# Exploring a minibinder for a LuxR family protein

The target is a regulatory LuxR family protein from Solirubrobacter.

Target sequence: MVHDWPERHASSPAELQARLAAERAEAPFLELRDGDGVQQIVPLEAQLTVGRSPSAGLALPWDAQVSRSHTSIECLDGVWTVLDDGRSTNGTFVNEERVAGRRTLRHLDVIRVGATRLRFHDPSEAGQDSKLTEVAGNVAIPTLTPAQLRVLGALCRPADGPASNEEIADELTVSIDTVKTHMRALFDAFDLQSSAPYRKRFELVKKAVDAGLVSPPR

Starting binder sequence: SEEEKELFKDLVYVSIFMKMNGLISEEVFDYIMGNLLEWNKELKEEYGFEFDMEDLSYRKAKKAVRRRLR

Backbone model:
Amino acid sequence: MVHDWPERHASSPAELQARLAAERAEAPFLELRDGDGVQQIVPLEAQLTVGRSPSAGLALPWDAQVSRSHTSIECLDGVWTVLDDGRSTNGTFVNEERVAGRRTLRHLDVIRVGATRLRFHDPSEAGQDSKLTEVAGNVAIPTLTPAQLRVLGALCRPADGPASNEEIADELTVSIDTVKTHMRALFDAFDLQSSAPYRKRFELVKKAVDAGLVSPPR
Amino acid sequence: SEEEKELFKDLVYVSIFMKMNGLISEEVFDYIMGNLLEWNKELKEEYGFEFDMEDLSYRKAKKAVRRRLR
């Protein structure tokens, strides 16, 4: 349960726009925040070494828990993988599972090295899923209106769980009925209509954070 | 009755509190909440009781539990 709560990082409009622009380029990339909390978008071509060393393809000098040569991200026959064959001191994790050797990466997987998290984006996979699942709607990242994004942000802001409709309405200075309308649209957009009613809010927060649409609460 | 409505709300919030604190498993939580969903339908049909099972928050659950423990 503790692991299901989203990470605490707020996305600014400019940061969201930069991430969407990278997705439109339809090439894989990593998303992370540096030691100053600044978003970094790192394109992936075929191989990227990750480590604390300045000579690494992705250098993480601010993170003392990262080994000088920690891990690498490689594309082999169209399949993206992360490799940690024992070089790291503290290990490499994908969705909080320790990597033993080589692990396949899927769109929106979170790689953790030391205290730094890297979100893997593969827009080609999302685009293929989007072509298949726009009919089905399961893995597509929905286009949300600005009002829906504000509601989603307010929903995700409390540190100890999703906000209530009353709390969202108070924060945004709108009626509770307006919040309910946006919440229904958000449930539909994230394909949560078939989920149990009492789980929908919790699953919405998880999906929104996993998709990078909001930062987890602080 | 008003007593039934308050008991229903208390059971919802206690269940959320227990789940969020790891005191019951996901299976037990789903079983309890499934029965509360059915009771919610009965209360709506019989008394017009409106309780939004999609608008649950842990903060409300914590507040409800603290009130009962005083």
């Amino acid at each position: 349960m503790v692991h299901d709560w989203p990470e605490r990082h707020a996305s600014s409009p400019a940061e969201l726009q930069a991430r969407l622009a990278a997705e439109r380029a339809e090439a894989p990339f990593l998303e992370l925040r540096d030691g100053d909390g600044v978003q970094q978008i790192v394109p992936l071509e075929a191989q990227l070494t990750v480590g604390r060393s300045p000579s690494a393809g992705l250098a993480l000098p601010w993170d003392a828990q990262v080994s000088r040569s920690h891990t690498s991200i490689e594309c082999l026959d169209g399949v993206w993988t992360v490799l940690d064959d024992g070089r790291s001191t503290n290990g490499t994790f994908v969705n909080e599972e320790r990597v033993a050797g080589r692990r396949t990466l899927r769109h929106l997987d979170v790689i953790r090295v030391g205290a730094t998290r890297l979100r893997f984006h593969d827009p080609s996979e999302a685009g293929q899923d989007s072509k298949l699942t726009e009919v089905a709607g399961n893995v597509a990242i929905p286009t949300l209106t600005p009002a829906q994004l504000r509601v989603l942000g307010a929903l995700c802001r409390p540190a100890d769980g999703p906000a209530s409709n009353e709390e969202i309405a108070d924060e945004l200075t709108v009626s509770i009925d307006t919040v309910k309308t946006h919440m229904r649209a958000l449930f539909d957009a994230f394909d949560l209509q078939s989920s149990a009613p009492y789980r929908k809010r919790f699953e919405l927060v998880k999906k929104a954070v996993d998709a990078g649409l909001v930062s987890p609460p602080r | 009755s008003e007593e039934e409505k308050e008991l229903f709300k208390d059971l919802v919030y206690v269940s959320i509190f227990m789940k969020m604190n790891g005191l019951i498993s996901e299976e037990v939580f789903d079983y309890i909440m499934g029965n509360l969903l059915e009771w919610n339908k009965e209360l709506k049909e019989e008394y017009g009781f409106e309780f939004d099972m999609e608008d649950l928050s842990y903060r409300k659950a914590k507040k409800a539990v603290r009130r009962r423990l005083r």

Every structure and binding outcome here is a computed prediction, and nothing has been measured.

## D30E and E54Q

Binder D30 hydrogen-bonds to target Y198 and forms a salt bridge with R199. In a binder loop, E54 lies against target F187, P197 and K200, pairing with K200's charge.

Lengthening one and neutralizing the other is predicted to be damaging. E30 keeps its partners, but Q54 leaves F187 and offers K200 only a hydrogen bond. Binder E26 also loses its salt bridge to R199, so weaker charge pairing may be responsible.

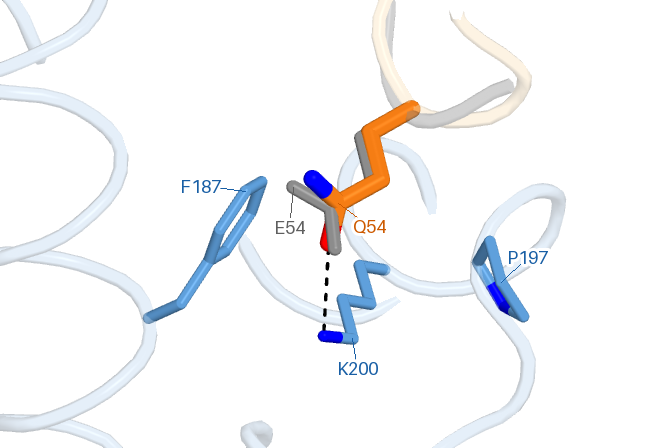
E54Q beside target F187, P197 and K200, with the old side chain gray, the new one orange and target residues blue. Here and below, any dashes link polar atoms that lie close in one sampled model; the text follows the consensus of the predictions, so the two can differ.

## D30E, L56P and K60H

D30E now joins substitutions at binder L56, which rests on target Y198, and K60, which only grazes target S164 and E166.

This candidate ranks far lower and has no reliable predicted pose. Proline may force the loop out of shape, though its effect cannot be separated from the others.

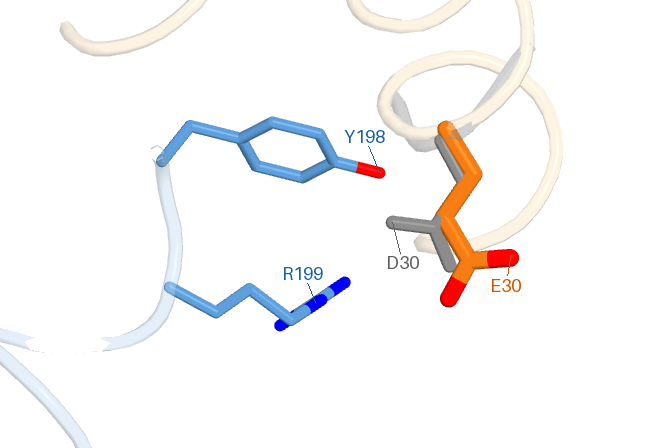
D30E near target Y198 and R199.

## D30N, D55P and S57K

Besides D30, this candidate alters loop residues D55, which hydrogen-bonds to target N165 and pairs with R201, and S57, which touches target S164.

The combination is predicted to be severely damaging, and its placement is uncertain. Removing acids and adding a lysine probably suits this arginine-bearing surface poorly.

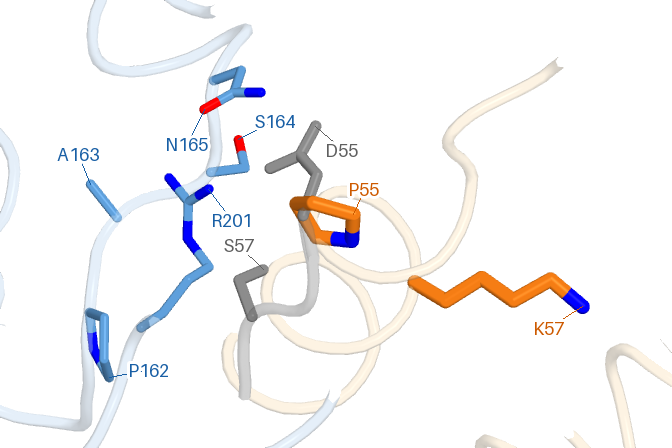
D55P and S57K near target S164, N165 and R201.

## E26R and D30Q

E26 and D30, on the binder's second helix, both form salt bridges with target R199.

Replacing them gives a lower rank, with no dependable pose. A plausible cause is that R199 loses its acidic partners and meets another positive charge instead.

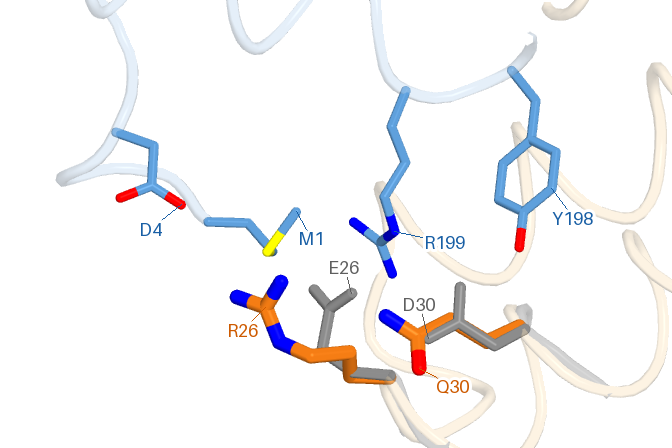
D30Q and E26R near target Y198 and R199.

## L37I and Y58W

Binder L37 sits against target P197 and Y198, while Y58, on the third helix, leans on target D160.

The substitutions are predicted to be tolerated, with little change in rank. The pose shifts: I37 keeps the same partners, W58 reaches target F202, and binder M20 leaves F202. Gains and losses may cancel. The starting sequence remains the working design.

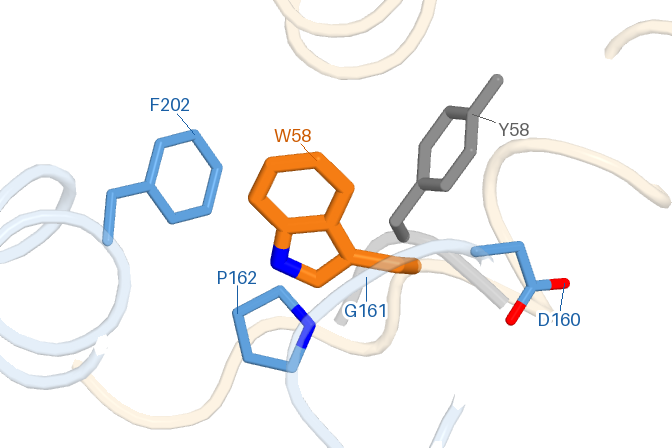
Y58W among target D160, G161, P162 and F202.

## K19R, D55Y and Y58A

Binder K19 lies near the like charge of target R199. D55 holds target N165 and R201, and Y58 touches D160.

The candidate ranks much lower, without a trustworthy pose. Arginine retains the potential repulsion, tyrosine cannot reproduce D55's salt bridge, and alanine removes a broad packing surface. Any of these could contribute.

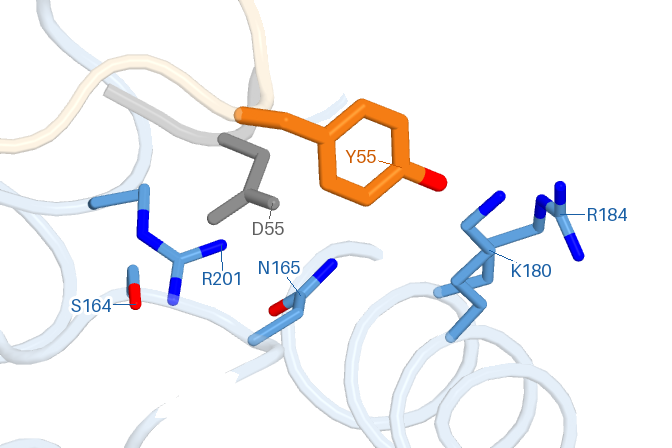
D55Y near target N165, K180 and R201.

## K19P, F29W and M33R

Along with K19 near target R199, this candidate changes binder F29, which contacts target Y198 and R199, and M33, which covers Y198.

The set is predicted to be damaging, and no convincing pose emerges. Proline could disrupt the first helix, while R33 would put charge into a hydrophobic contact close to R199.

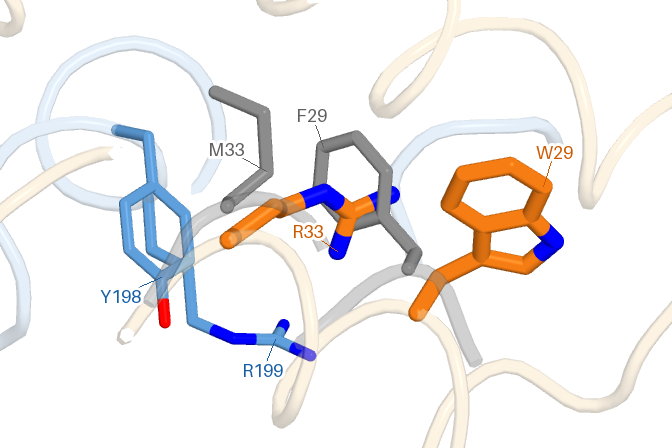
M33R and F29W near target Y198 and R199.

## F29Y and G34N

Binder F29 rests against target Y198 and R199. G34, further along the same helix, has no lasting target contact.

This pair is predicted to be advantageous, and both substitutions enter the working design. Y29 stays on Y198, and N34 adds a hydrogen bond to it. Binder M20 gains contact with target W5, and K19 no longer sits close to R199. Better engagement of Y198 may help, but neither substitution is tested alone.

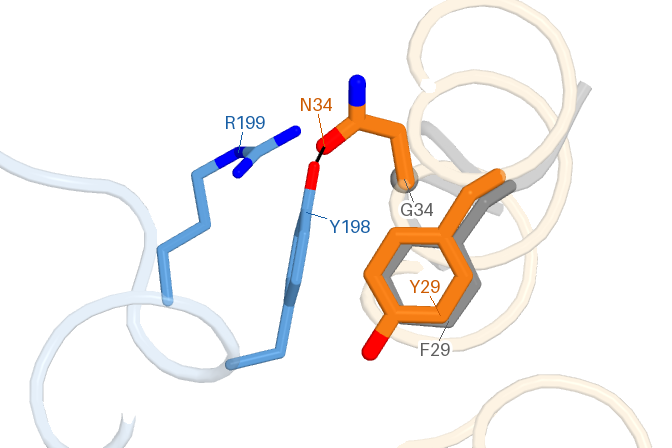
F29Y and G34N beside target Y198 and R199.

## I16A and M53F

Binder I16 just brushes target F202. In the loop, M53 makes a backbone-to-backbone hydrogen bond with target Y198.

The rank is essentially unchanged, so the working design stays. F53 lays its ring against target P197 and Y198, but binder M20 leaves target W5 and binder K62 loses a salt bridge to target D160, possibly offsetting the gain.

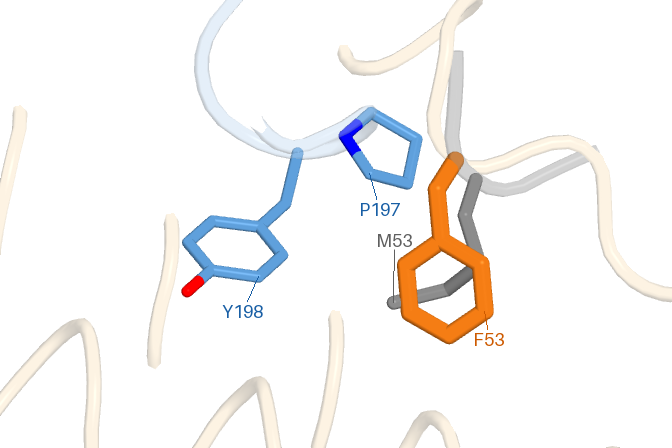
M53F beside target P197 and Y198.

## M18A and M53F

M53F, at the backbone contact with target Y198, now accompanies a substitution at binder M18, which has no consistent target partner.

Here the candidate ranks lower. F53 again covers P197 and Y198, and A18 stays off the interface, so the contacts do not explain the drop. M18 might support the binder's own fold.

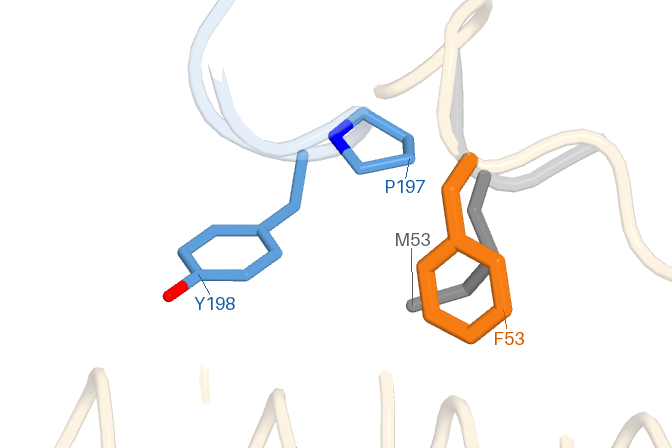
M53F against target P197 and Y198.

## M20L and L56N

Binder M20 touches target V2, W5 and F202, with a backbone hydrogen bond to target H3. Binder L56 rests on target Y198.

These substitutions are predicted to be strongly damaging. L20 retains only F202, and N56 trades packing for a hydrogen bond to Y198's backbone. Binder E26 and M53 also lose their bonds to R199 and Y198. The new polar contact apparently cannot compensate.

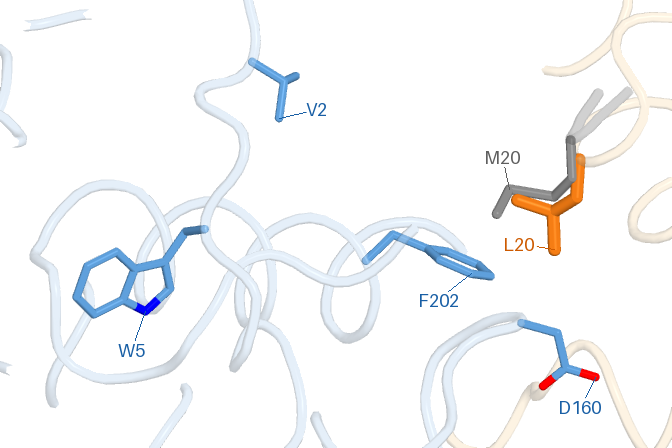
M20L near target V2, W5 and F202.

## M53S and D55N

Both positions lie in the binder loop, where M53 bonds to target Y198's backbone and D55 engages target N165 and R201.

The rank falls sharply, and the pose is unresolved. Asparagine resembles aspartate in shape but lacks the charge to pair with R201. Serine may also leave the loop poorly packed.

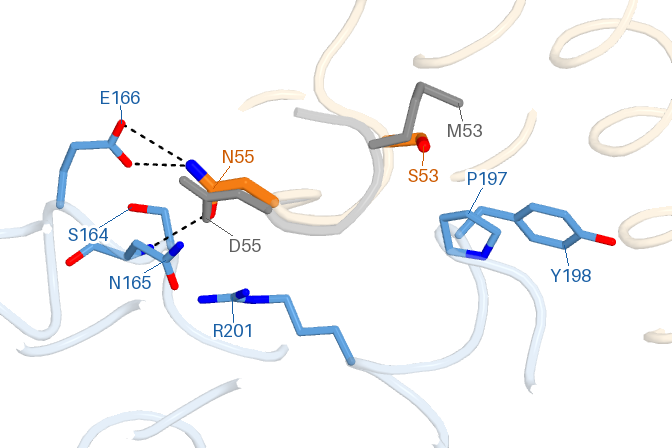
D55N and M53S near target N165, Y198 and R201.

## Y29L and R59K

Binder Y29 lies on target Y198, and R59, on the third helix, forms a salt bridge with target E167.

This candidate ranks lower, although both contacts survive. Binder N34 and M53 lose their hydrogen bonds to Y198, suggesting that the replacements seat the binder less well around that residue.

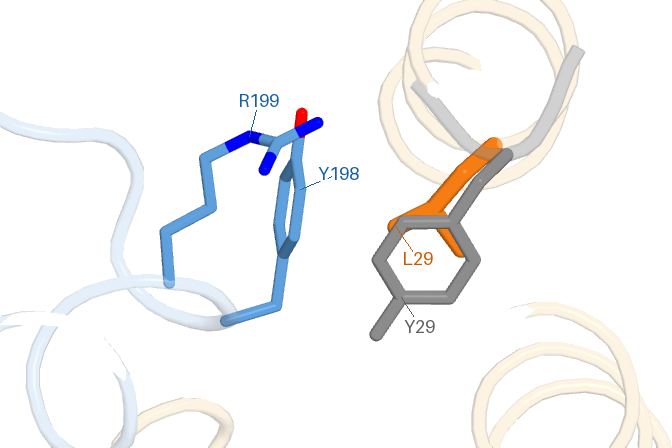
Y29L beside target Y198 and R199.

## D55N, S57Y and R59Y

Binder D55 pairs with target R201, S57 touches target S164, and R59 pairs with target E167.

Together the substitutions are predicted to be highly damaging, with no credible pose. They remove the charges needed for those salt bridges, and tyrosine may be too bulky at position 57.

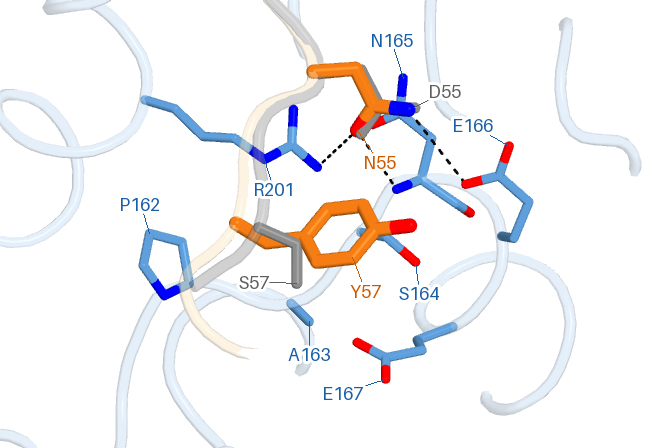
D55N and S57Y near target S164, N165 and R201.

## Y29A and L37F

Binder Y29 and L37 both contact target Y198, with L37 also reaching P197.

Shrinking one and enlarging the other ranks far lower and leaves the pose in doubt. Alanine probably uncovers part of Y198, while phenylalanine may crowd a site that accepts leucine or isoleucine.

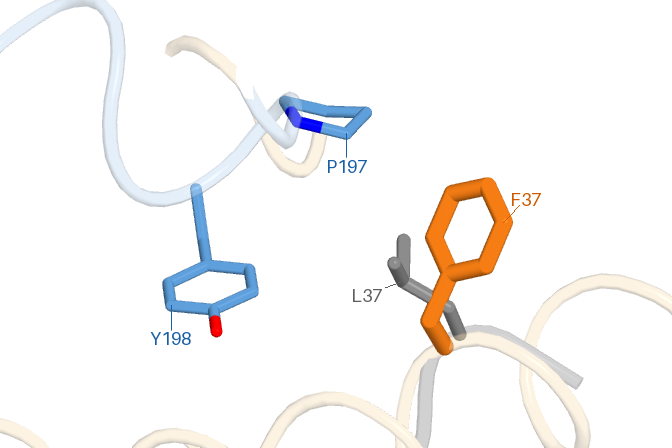
L37F near target P197 and Y198.

## L23E, M53F and S57T

Binder L23, in a loop, makes no steady contact with the target. M53 bonds to target Y198's backbone, and S57 touches target S164.

The candidate ranks higher, and the working design takes all three substitutions. E23 remains off the interface, F53 covers P197 and Y198, and T57 keeps S164. Binder R59 gains a salt bridge to target D160, and binder I16 settles on target F202, although the N34 hydrogen bond and M20's contact with target W5 disappear.

M53F brought no gain in its earlier pairings, so the benefit probably depends on its companions.

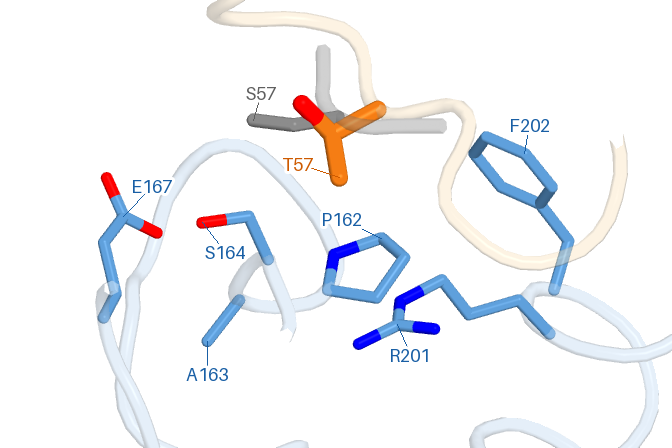
S57T near target A163, S164 and E167.

## Y58L, R59M and K60R

On the binder's third helix, Y58 now contacts target G161 and F202. R59 lies against target P158 and bridges to D160 and E167, while K60 skims S164.

The predicted damage is large. L58 keeps only F202, M59 hardly reaches D160, and R60 remains peripheral. Losing the positive charge between the target's acids is a likely contributor.

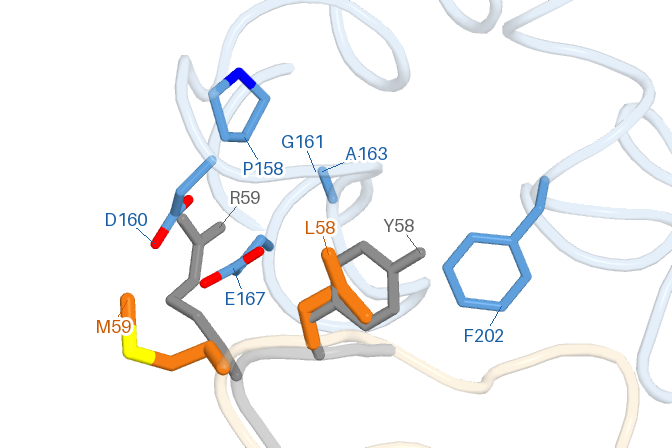
R59M and Y58L among target D160, G161, E167 and F202.

## F53Y and R59K

Binder F53 covers target P197 and Y198, and R59 spans target P158, D160 and E167.

This candidate ranks much lower. Y53 keeps the same partners, but K59 holds only E167, and binder E54 leaves P197. Arginine's broad charged end may span the acids better than lysine can, though the added hydroxyl at position 53 could also matter.

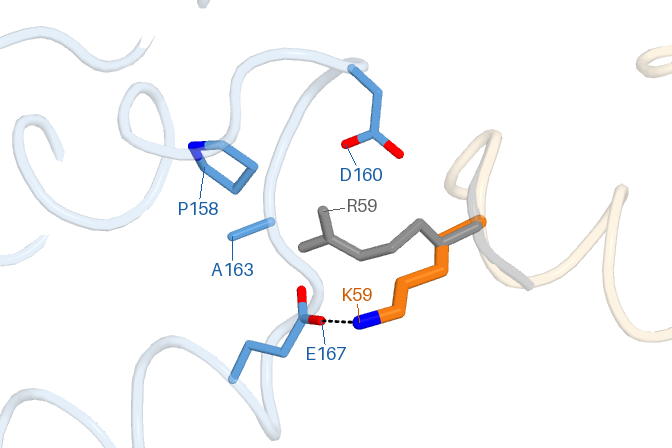
R59K near target P158, D160 and E167.

## What this target wants from a binder

The best design carries L23E, F29Y, G34N, M53F and S57T. It ranks far higher than the start and has a confidently predicted interface.

Its sequence is: SEEEKELFKDLVYVSIFMKMNGEISEEVYDYIMNNLLEWNKELKEEYGFEFDFEDLTYRKAKKAVRRRLR

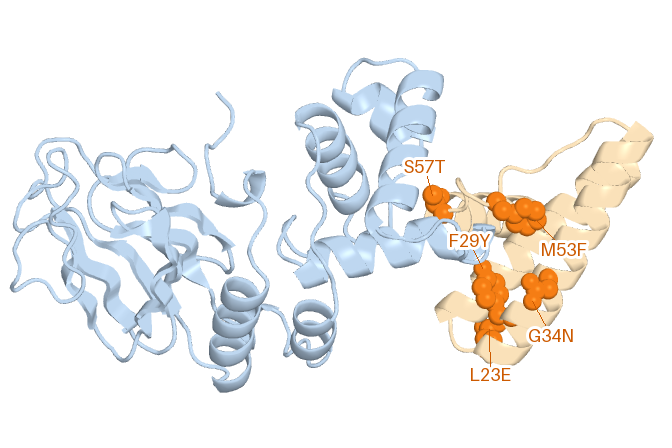
The final complex, with the target pale blue, the binder pale orange and side chains that differ from the start as orange spheres.

The predictions favor hydrophobic cover around target P197 and Y198: an aromatic ring at binder position 29, methionine at 33, leucine or isoleucine at 37 and, in the right company, phenylalanine at 53. Binder I16 and Y58 cover target F202, while a small serine or threonine at 57 suits target S164.

Around this packing, they favor matched charges. Binder E26 and D30 meet target R199, E54 meets K200, and D55 meets R201 while hydrogen-bonding to N165. Binder R59 spans target D160 and E167. Every candidate that replaces D30, D55 or R59 ranks lower, even with a similar residue.

Because substitutions come in groups, individual preferences remain inferences. On this evidence, the predictions favor avoiding neutralized salt bridges, extra positive charge near target R199, prolines in the binder's contact loop, and alanine in place of its interface aromatics.